The target is the glycine cleavage system transcriptional repressor from Gammaproteobacteria, or possibly one domain of it.

Target sequence: MQHLVLTVIGADQTGLVKSLSEILNKNEANWLASNLSHLRGYFAGVIEVAVPESNLVSLTNELSNIVGLTVTTYLSNHVEAHQEQELEFVITGNDRRGIVQDLASVISHKGANIVSFVSTHQTAPNWGGELFHAVARVILPAGLSADVIVEALEQLASDIIVDVELDKAS

Starting nanobody, numbered sequentially along the chain: EVQLVESGGGLVQPGGSLRLSCAASGGIFSTDYMGWFRQAPGKEREFVAAISLKSGKTAYADSVKGRFTISADNSKNTAYLQMNSLKPEDTAVYYCAKADLDLRIDWGQGTLVTVSS

This is the structural model for those sequences.
Amino acid sequence: MQHLVLTVIGADQTGLVKSLSEILNKNEANWLASNLSHLRGYFAGVIEVAVPESNLVSLTNELSNIVGLTVTTYLSNHVEAHQEQELEFVITGNDRRGIVQDLASVISHKGANIVSFVSTHQTAPNWGGELFHAVARVILPAGLSADVIVEALEQLASDIIVDVELDKAS
Amino acid sequence: EVQLVESGGGLVQPGGSLRLSCAASGGIFSTDYMGWFRQAPGKEREFVAAISLKSGKTAYADSVKGRFTISADNSKNTAYLQMNSLKPEDTAVYYCAKADLDLRIDWGQGTLVTVSS
């Protein structure tokens, strides 16, 4: 079995997940982990797939021919390991240009790795400003405390709150 | 439904202090945020301070940092804004707000703070 990571993107329409799953099944591929979203009229995300080596070329060709989706495939030689310490940072505050770049730079500079980043922004009904909310799942290197990252993130602006979730319910 | 009731506004001289309170009813969950905003006549409503009810972490507008302190008492479902070293520029209607993780905001009706000689 070969492991692939797929990227998918296309204009949102019905049946895209069904079309992907049919092609995977036809090639004896197994749909494993995935993260897919709808944003601004587009369907996009990533899918981990296991496929027999003999079907790899056939699968790749069929994925590239899907009408309405752009699919890119990547072979993975990554050995799956049990999860290291993963923390969830919840960041809330006033939105501004560059806030995501600043958050990512702080986390990266401390040697931590962002493995998931979900953000939203919203105009308050009675307020001319905008609110920013993000949840970042981060893997910490050994010996780094969450407090170091929280303090660094909070130094970016006085009007953001950074919370840490030690346990994540799923 | 959540109801937010502000109190503690009034007239104060420059350099004085006031403490605003915001009582919430209808069950505030500890993962929510409470905060204060203000609106001076002819100006847009602006952020003042916020607190996470889960962690107690706080945030402030630069214009009030060091002078204002937000706190909360979860046993009373109440947030407080201690305002020290008040300036005429702090004159505004102060609104309590609650924000949840879905960015839904509930607003109080406001309490007037006037800083004048």

Every structure and every effect on binding described here is a computer prediction, not a measurement.

We begin with Y33L in the binder's CDR1, and predicted binding is reduced. The tyrosine hydrogen-bonds to the target's T92 and rests against T92 and I161. Leucine offers neither a ring nor a hydroxyl, and the variant has no dependable pose. The starting design remains our reference, the best design so far.

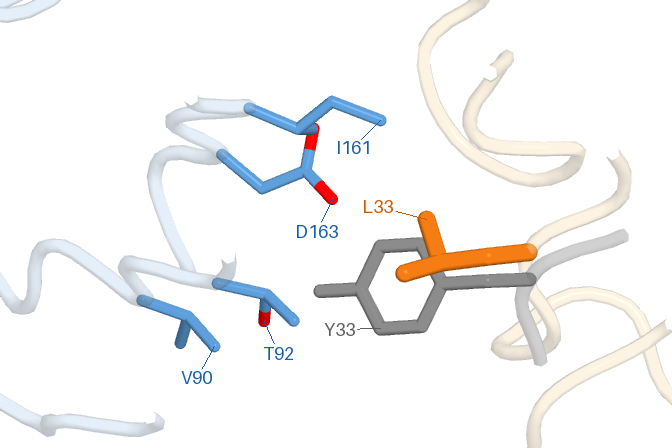
Y33L beside the target's V90, T92, I161 and D163, with the old side chain gray, the new one orange and target residues blue. Throughout, dashed lines are the polar contacts of just the one model drawn; some don't hold up in repeat predictions, and the text doesn't count them.

With D102E, in CDR3, predicted binding is essentially unchanged. Both acids merely graze the target's Q122, so the extra methylene seems to find nothing to do. We keep the aspartate.

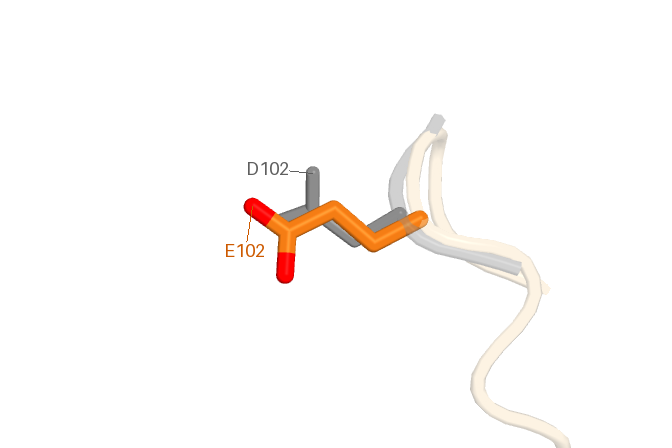
D102E, with no target residue close enough to draw.

Now K57F, in CDR2: computed binding goes down sharply. The lysine forms a salt bridge with the target's E154, which an uncharged ring cannot replace, and the model no longer places the binder with confidence.

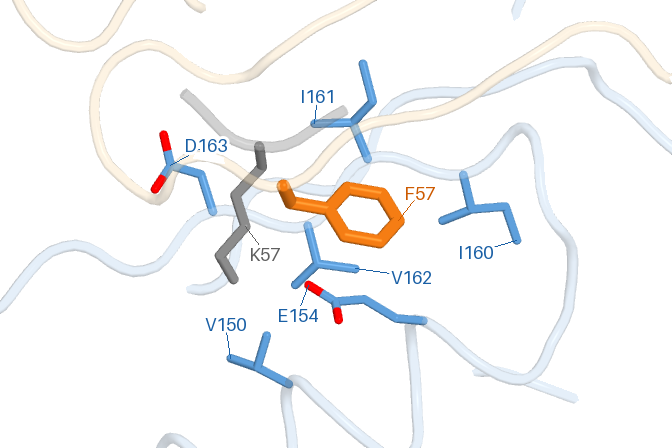
K57F near the target's V150, E154 and I160 through D163.

At the same position, K57H also comes out behind in the prediction, though less severely. Histidine is polar, but it is shorter than lysine and mostly neutral, so probably a poor partner for the target's E154. The pose is again uncertain, and lysine stays.

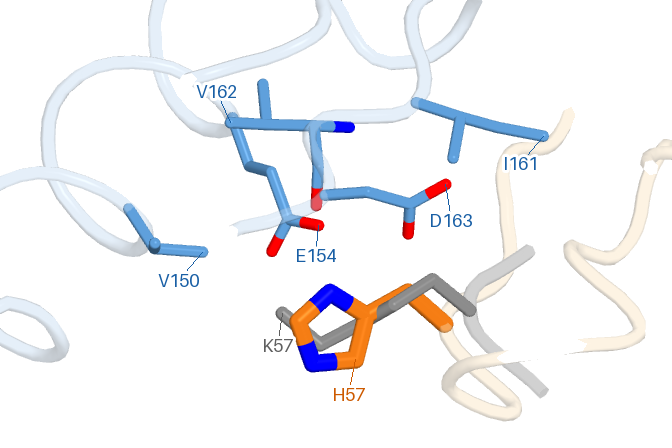
K57H near the target's V150, E154, I161, V162 and D163.

The next variant pairs D100E with L103F in CDR3, and is predicted to improve binding. D100 had no stable contact, whereas E100 hydrogen-bonds through its backbone to the target's H133. L103 lay against target residues T120 through Q122 and H133; F103 covers V118 through T120 and H133 through V135, with a backbone hydrogen bond to Q122.

The binder's Y33 also gives up its hydrogen bond to T92 and gains packing on the target's V90, H133 and D163. This variant alone cannot tell us which swap matters. Both enter the new reference.

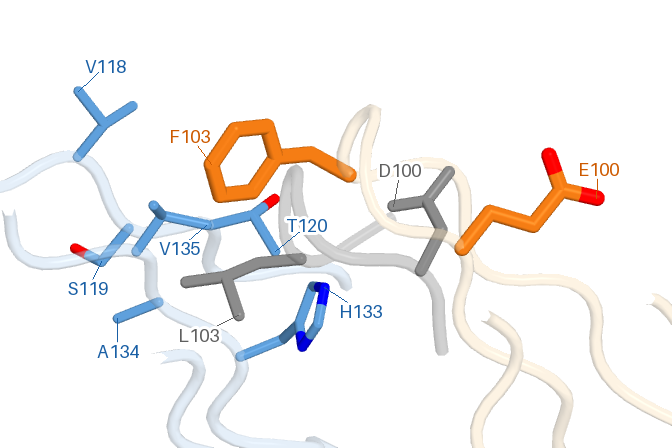
L103F and D100E, with the old binder laid onto the new pose, beside the target's V118 through T120 and H133 through V135.

Combining S52Y and S55M in CDR2 is expected to hurt a great deal. Both serines hydrogen-bond to the target's D163, and S52 also touches I161. No reliable pose emerges with the larger residues. Crowding, lost hydrogen bonds or both could be responsible, and we keep the serines.

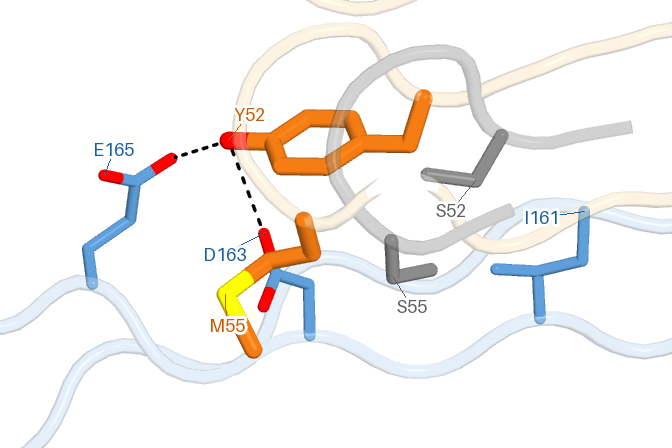
S52Y and S55M near the target's I161, D163 and E165.

What about F103L? Predicted binding stays about level. Leucine loses the target's A134 and V135, but holds V118 through T120, H133 and the backbone bond to Q122. This variant is simply the starting design plus D100E, so the glutamate appears to account for most of the earlier gain. The reference retains F103.

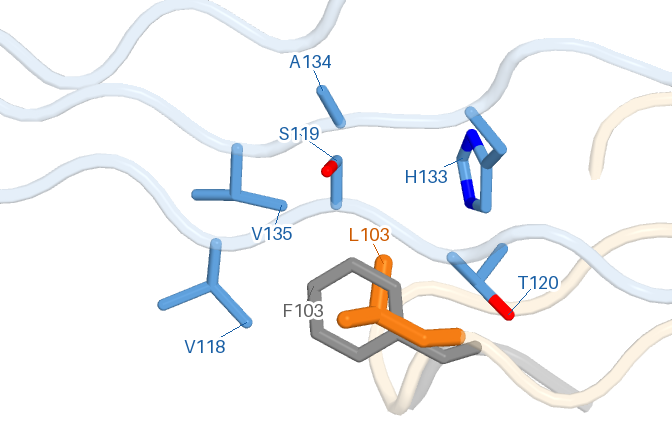
F103L against the target's V118 through T120 and H133 through V135.

With K57V, predicted binding is greatly reduced. In the present reference, the lysine pairs with the target's E154, lies along I161 and hydrogen-bonds to the backbone of V162. Short, nonpolar valine can supply neither polar interaction, and the model finds no convincing placement. Together with phenylalanine and histidine, this suggests a need for both reach and positive charge.

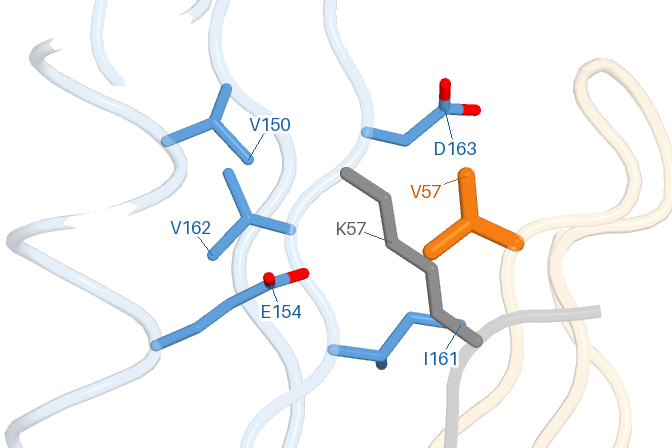
K57V near the target's V150, E154, I161, V162 and D163.

Y33D together with F103H falls far behind in the prediction. The binder's Y33 had been covering the target's V90, T92, H133, I161 and D163, and hydrogen-bonding to D163, while F103 covered the patch around V118 and V135. The variant's pose is unresolved. An acid near D163 and a polar ring on a partly greasy patch are both plausible liabilities, but we cannot separate them.

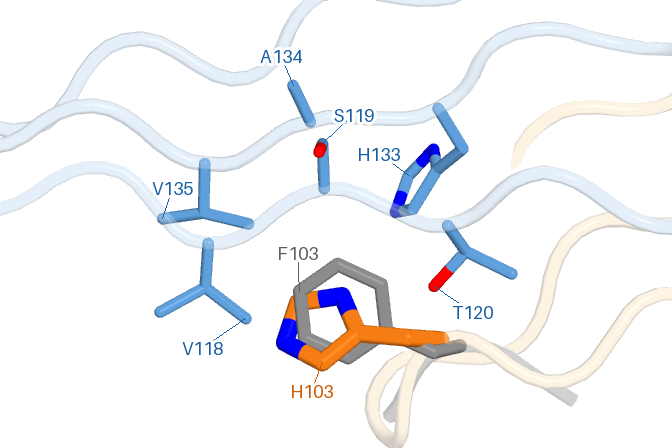
F103H beside the target's V118 through T120 and H133 through V135.

Take A50W in CDR2 with E100H in CDR3: computed binding goes down. Alanine only brushed the target's I161, whereas tryptophan presses on T92, L131 and I161, and H100 preserves the backbone bond to H133. Meanwhile, the binder's framework loses F37 packing and an R45 salt bridge with the target's E130, plus F47 packing on G93. The large ring may push the framework away, though the histidine could also contribute. Neither swap is kept.

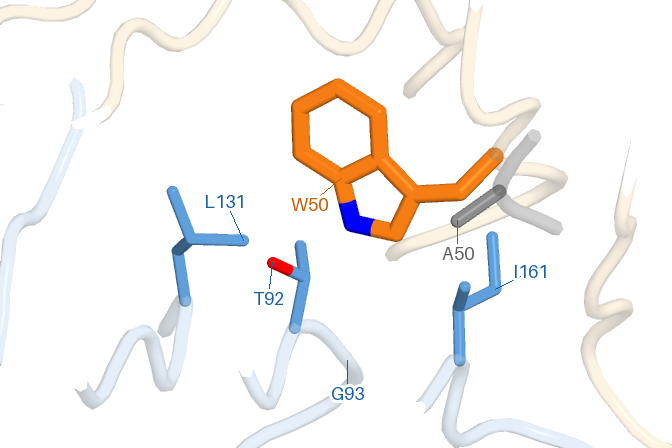
A50W among the target's T92, G93, L131 and I161.

The pair Y33V and A99V is predicted to impair binding. In CDR3, V99 adds the target's L131 to the H133 contact that alanine already made. V33, however, retains only T92 from the tyrosine's broad footprint, and the binder's R45 and F47 lose the target's E130 and G93, respectively. Losing the tyrosine is a likely cause, consistent with Y33L, although it is not isolated here.

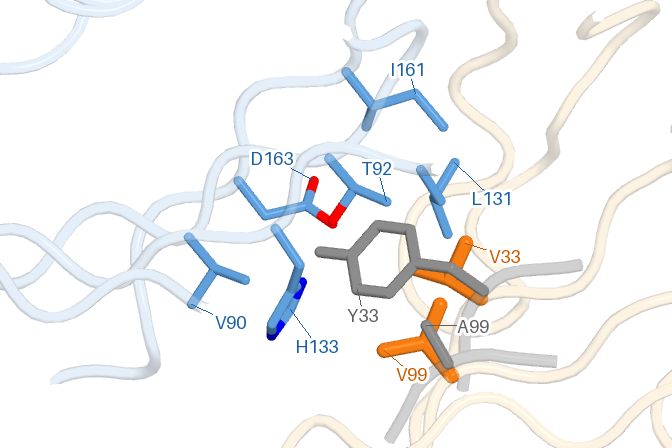
Y33V and A99V near the target's V90, T92, L131, H133, I161 and D163.

With I105Q, in CDR3, predicted binding is improved. Like isoleucine, glutamine packs against the target's L131 and makes a backbone hydrogen bond to Q122. Its amide adds a hydrogen bond to the backbone of L131, which may explain the benefit. The binder's F47 and A97 also settle onto L131, although its R45 lets go of the target's E130. This becomes the reference.

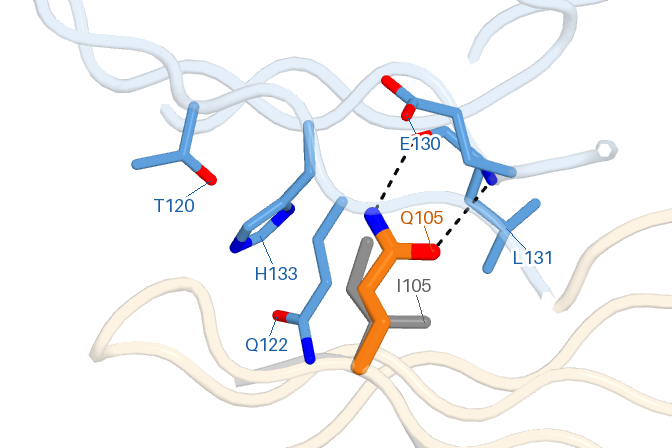
I105Q beside the target's T120, Q122, E130, L131 and H133.

Turning to CDR1, we have G35L, and computed binding goes up. Glycine, with no side chain, hardly reached the target's L131. Leucine contacts T92, G93 and L131, apparently filling a gap with nonpolar surface. The binder's F47 and A97 come off L131, while its Q39, A50 and K54 gain packing on the target's W127, I161 and E165, respectively. We carry L35 forward in the reference.

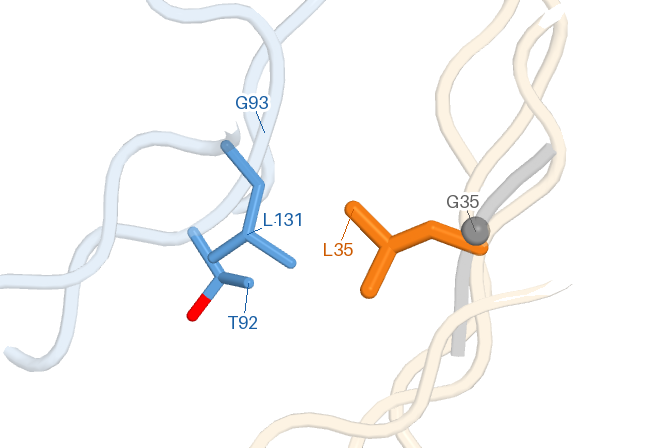
G35L among the target's T92, G93 and L131.

Swapping I51T and S52G together in CDR2 leaves predicted binding much as it was. Position 51 only skims the target's I161 with either residue. Glycine gives up the serine's hydrogen bond to the target's D163 and most of its contact with I161, but the binder's K57 gains a salt bridge to D163, perhaps compensating. The reference stands.

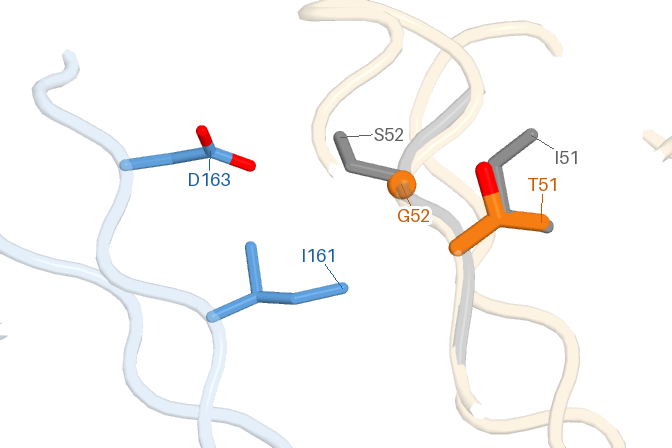
S52G and I51T near the target's I161 and D163.

L35G combined with E100D is expected to hurt substantially. Removing leucine forfeits the packing on the target's T92, G93 and L131, mirroring the previous gain at that position. D100 still makes the backbone bond to the target's H133, so the contacts do not explain any preference for glutamate. We keep L35 and E100.

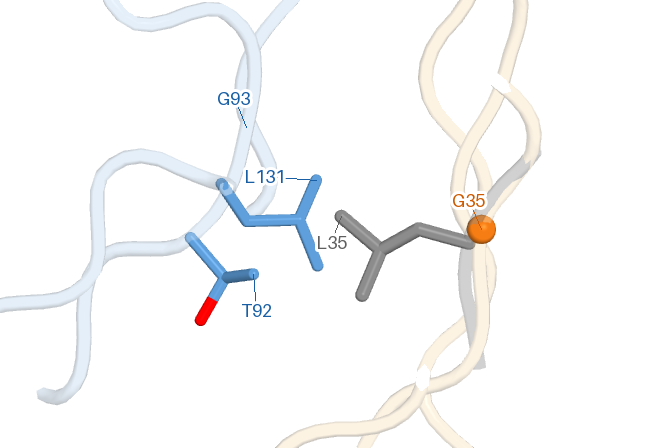
L35G beside the target's T92, G93 and L131.

With A50M alone, computed binding drops steeply. Alanine touches the target's I161, and methionine extends to T92 as well. But the binder's Y33 loses its packing on the target's V90 and H133 and trades its hydrogen bond to D163 for one to T92. The longer side chain seems to displace a valuable neighbor, so alanine stays.

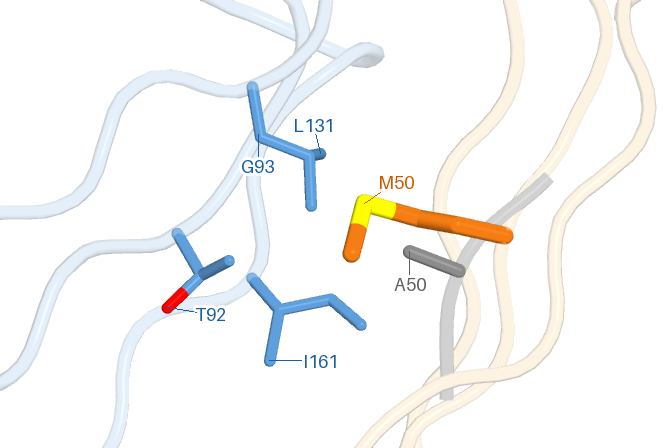
A50M near the target's T92, G93, L131 and I161.

For L35D, predicted binding is severely reduced. Leucine was nestled against the target's T92, G93 and L131, and with aspartate the model cannot settle on a pose. Burying a charge there without a partner is probably costly, and the swap is dropped.

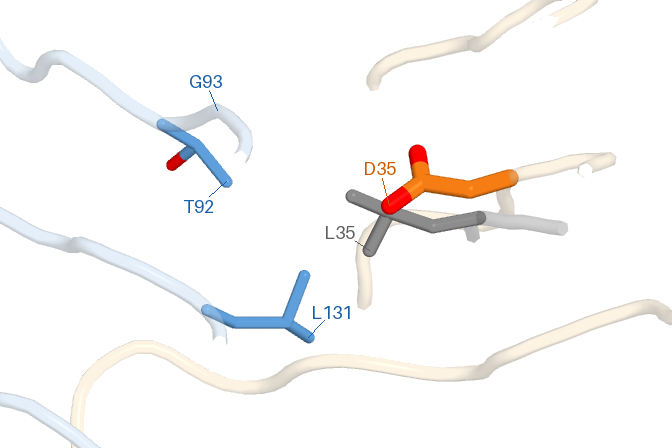
L35D among the target's T92, G93 and L131.

S52M comes out behind in the prediction. Methionine touches the target's I161 and D163 but cannot reproduce the serine's hydrogen bond, and the binder's Y33 loses its own hold on D163. Since the glycine variant was tolerated and the tyrosine variant was not, bulk looks more important here than the missing hydroxyl.

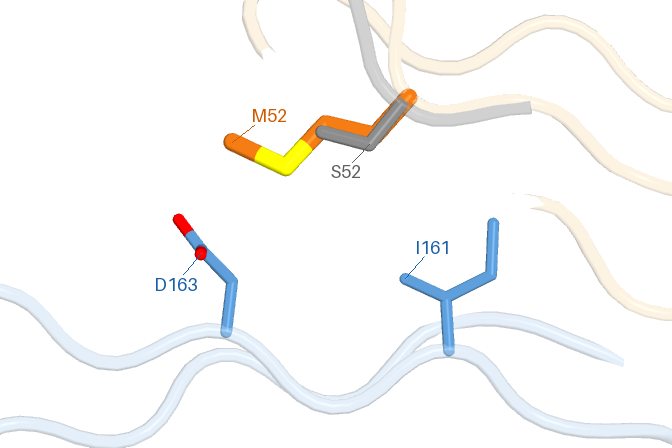
S52M against the target's I161 and D163.

The best design overall is therefore the reference carrying G35L, D100E, L103F and I105Q. It comes out far ahead of the start in the prediction, with moderate confidence in the modelled interface.

Final sequence: EVQLVESGGGLVQPGGSLRLSCAASGGIFSTDYMLWFRQAPGKEREFVAAISLKSGKTAYADSVKGRFTISADNSKNTAYLQMNSLKPEDTAVYYCAKAELDFRQDWGQGTLVTVSS

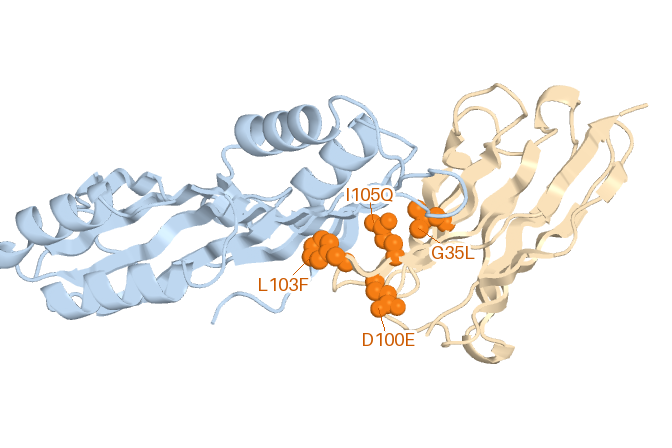
The whole final complex, with the target pale blue, the binder pale orange and side chains that differ from the start as orange spheres.

So what does this target want from a binder? The predictions favor a tyrosine at binder position 33, spanning the target's V90, T92, H133 and I161 and hydrogen-bonding to D163. They favor leucine at 35 to fill the space by the target's T92, G93 and L131, and lysine at 57 to reach E154. The binder's K54 and S55 also meet the target's acidic E165 and D163, though neither was swapped alone.

In CDR3, the predictions favor glutamate at 100, for reasons the contacts leave open, and a hydrophobic residue at 103, where leucine and phenylalanine do about equally well. Glutamine is preferred to isoleucine at 105, although its hydrogen bond to the target's L131 backbone is not evident in the final model. The framework contributes too, with the binder's F37, R45 and W107 gathered around the target's W127.

The predictions argue against an acid at binder position 35, against replacing Y33 or K57, and against bulk at 50 and 52. At those last two positions, a larger residue can touch more of the target and still lower predicted binding, apparently by disturbing the contacts around it.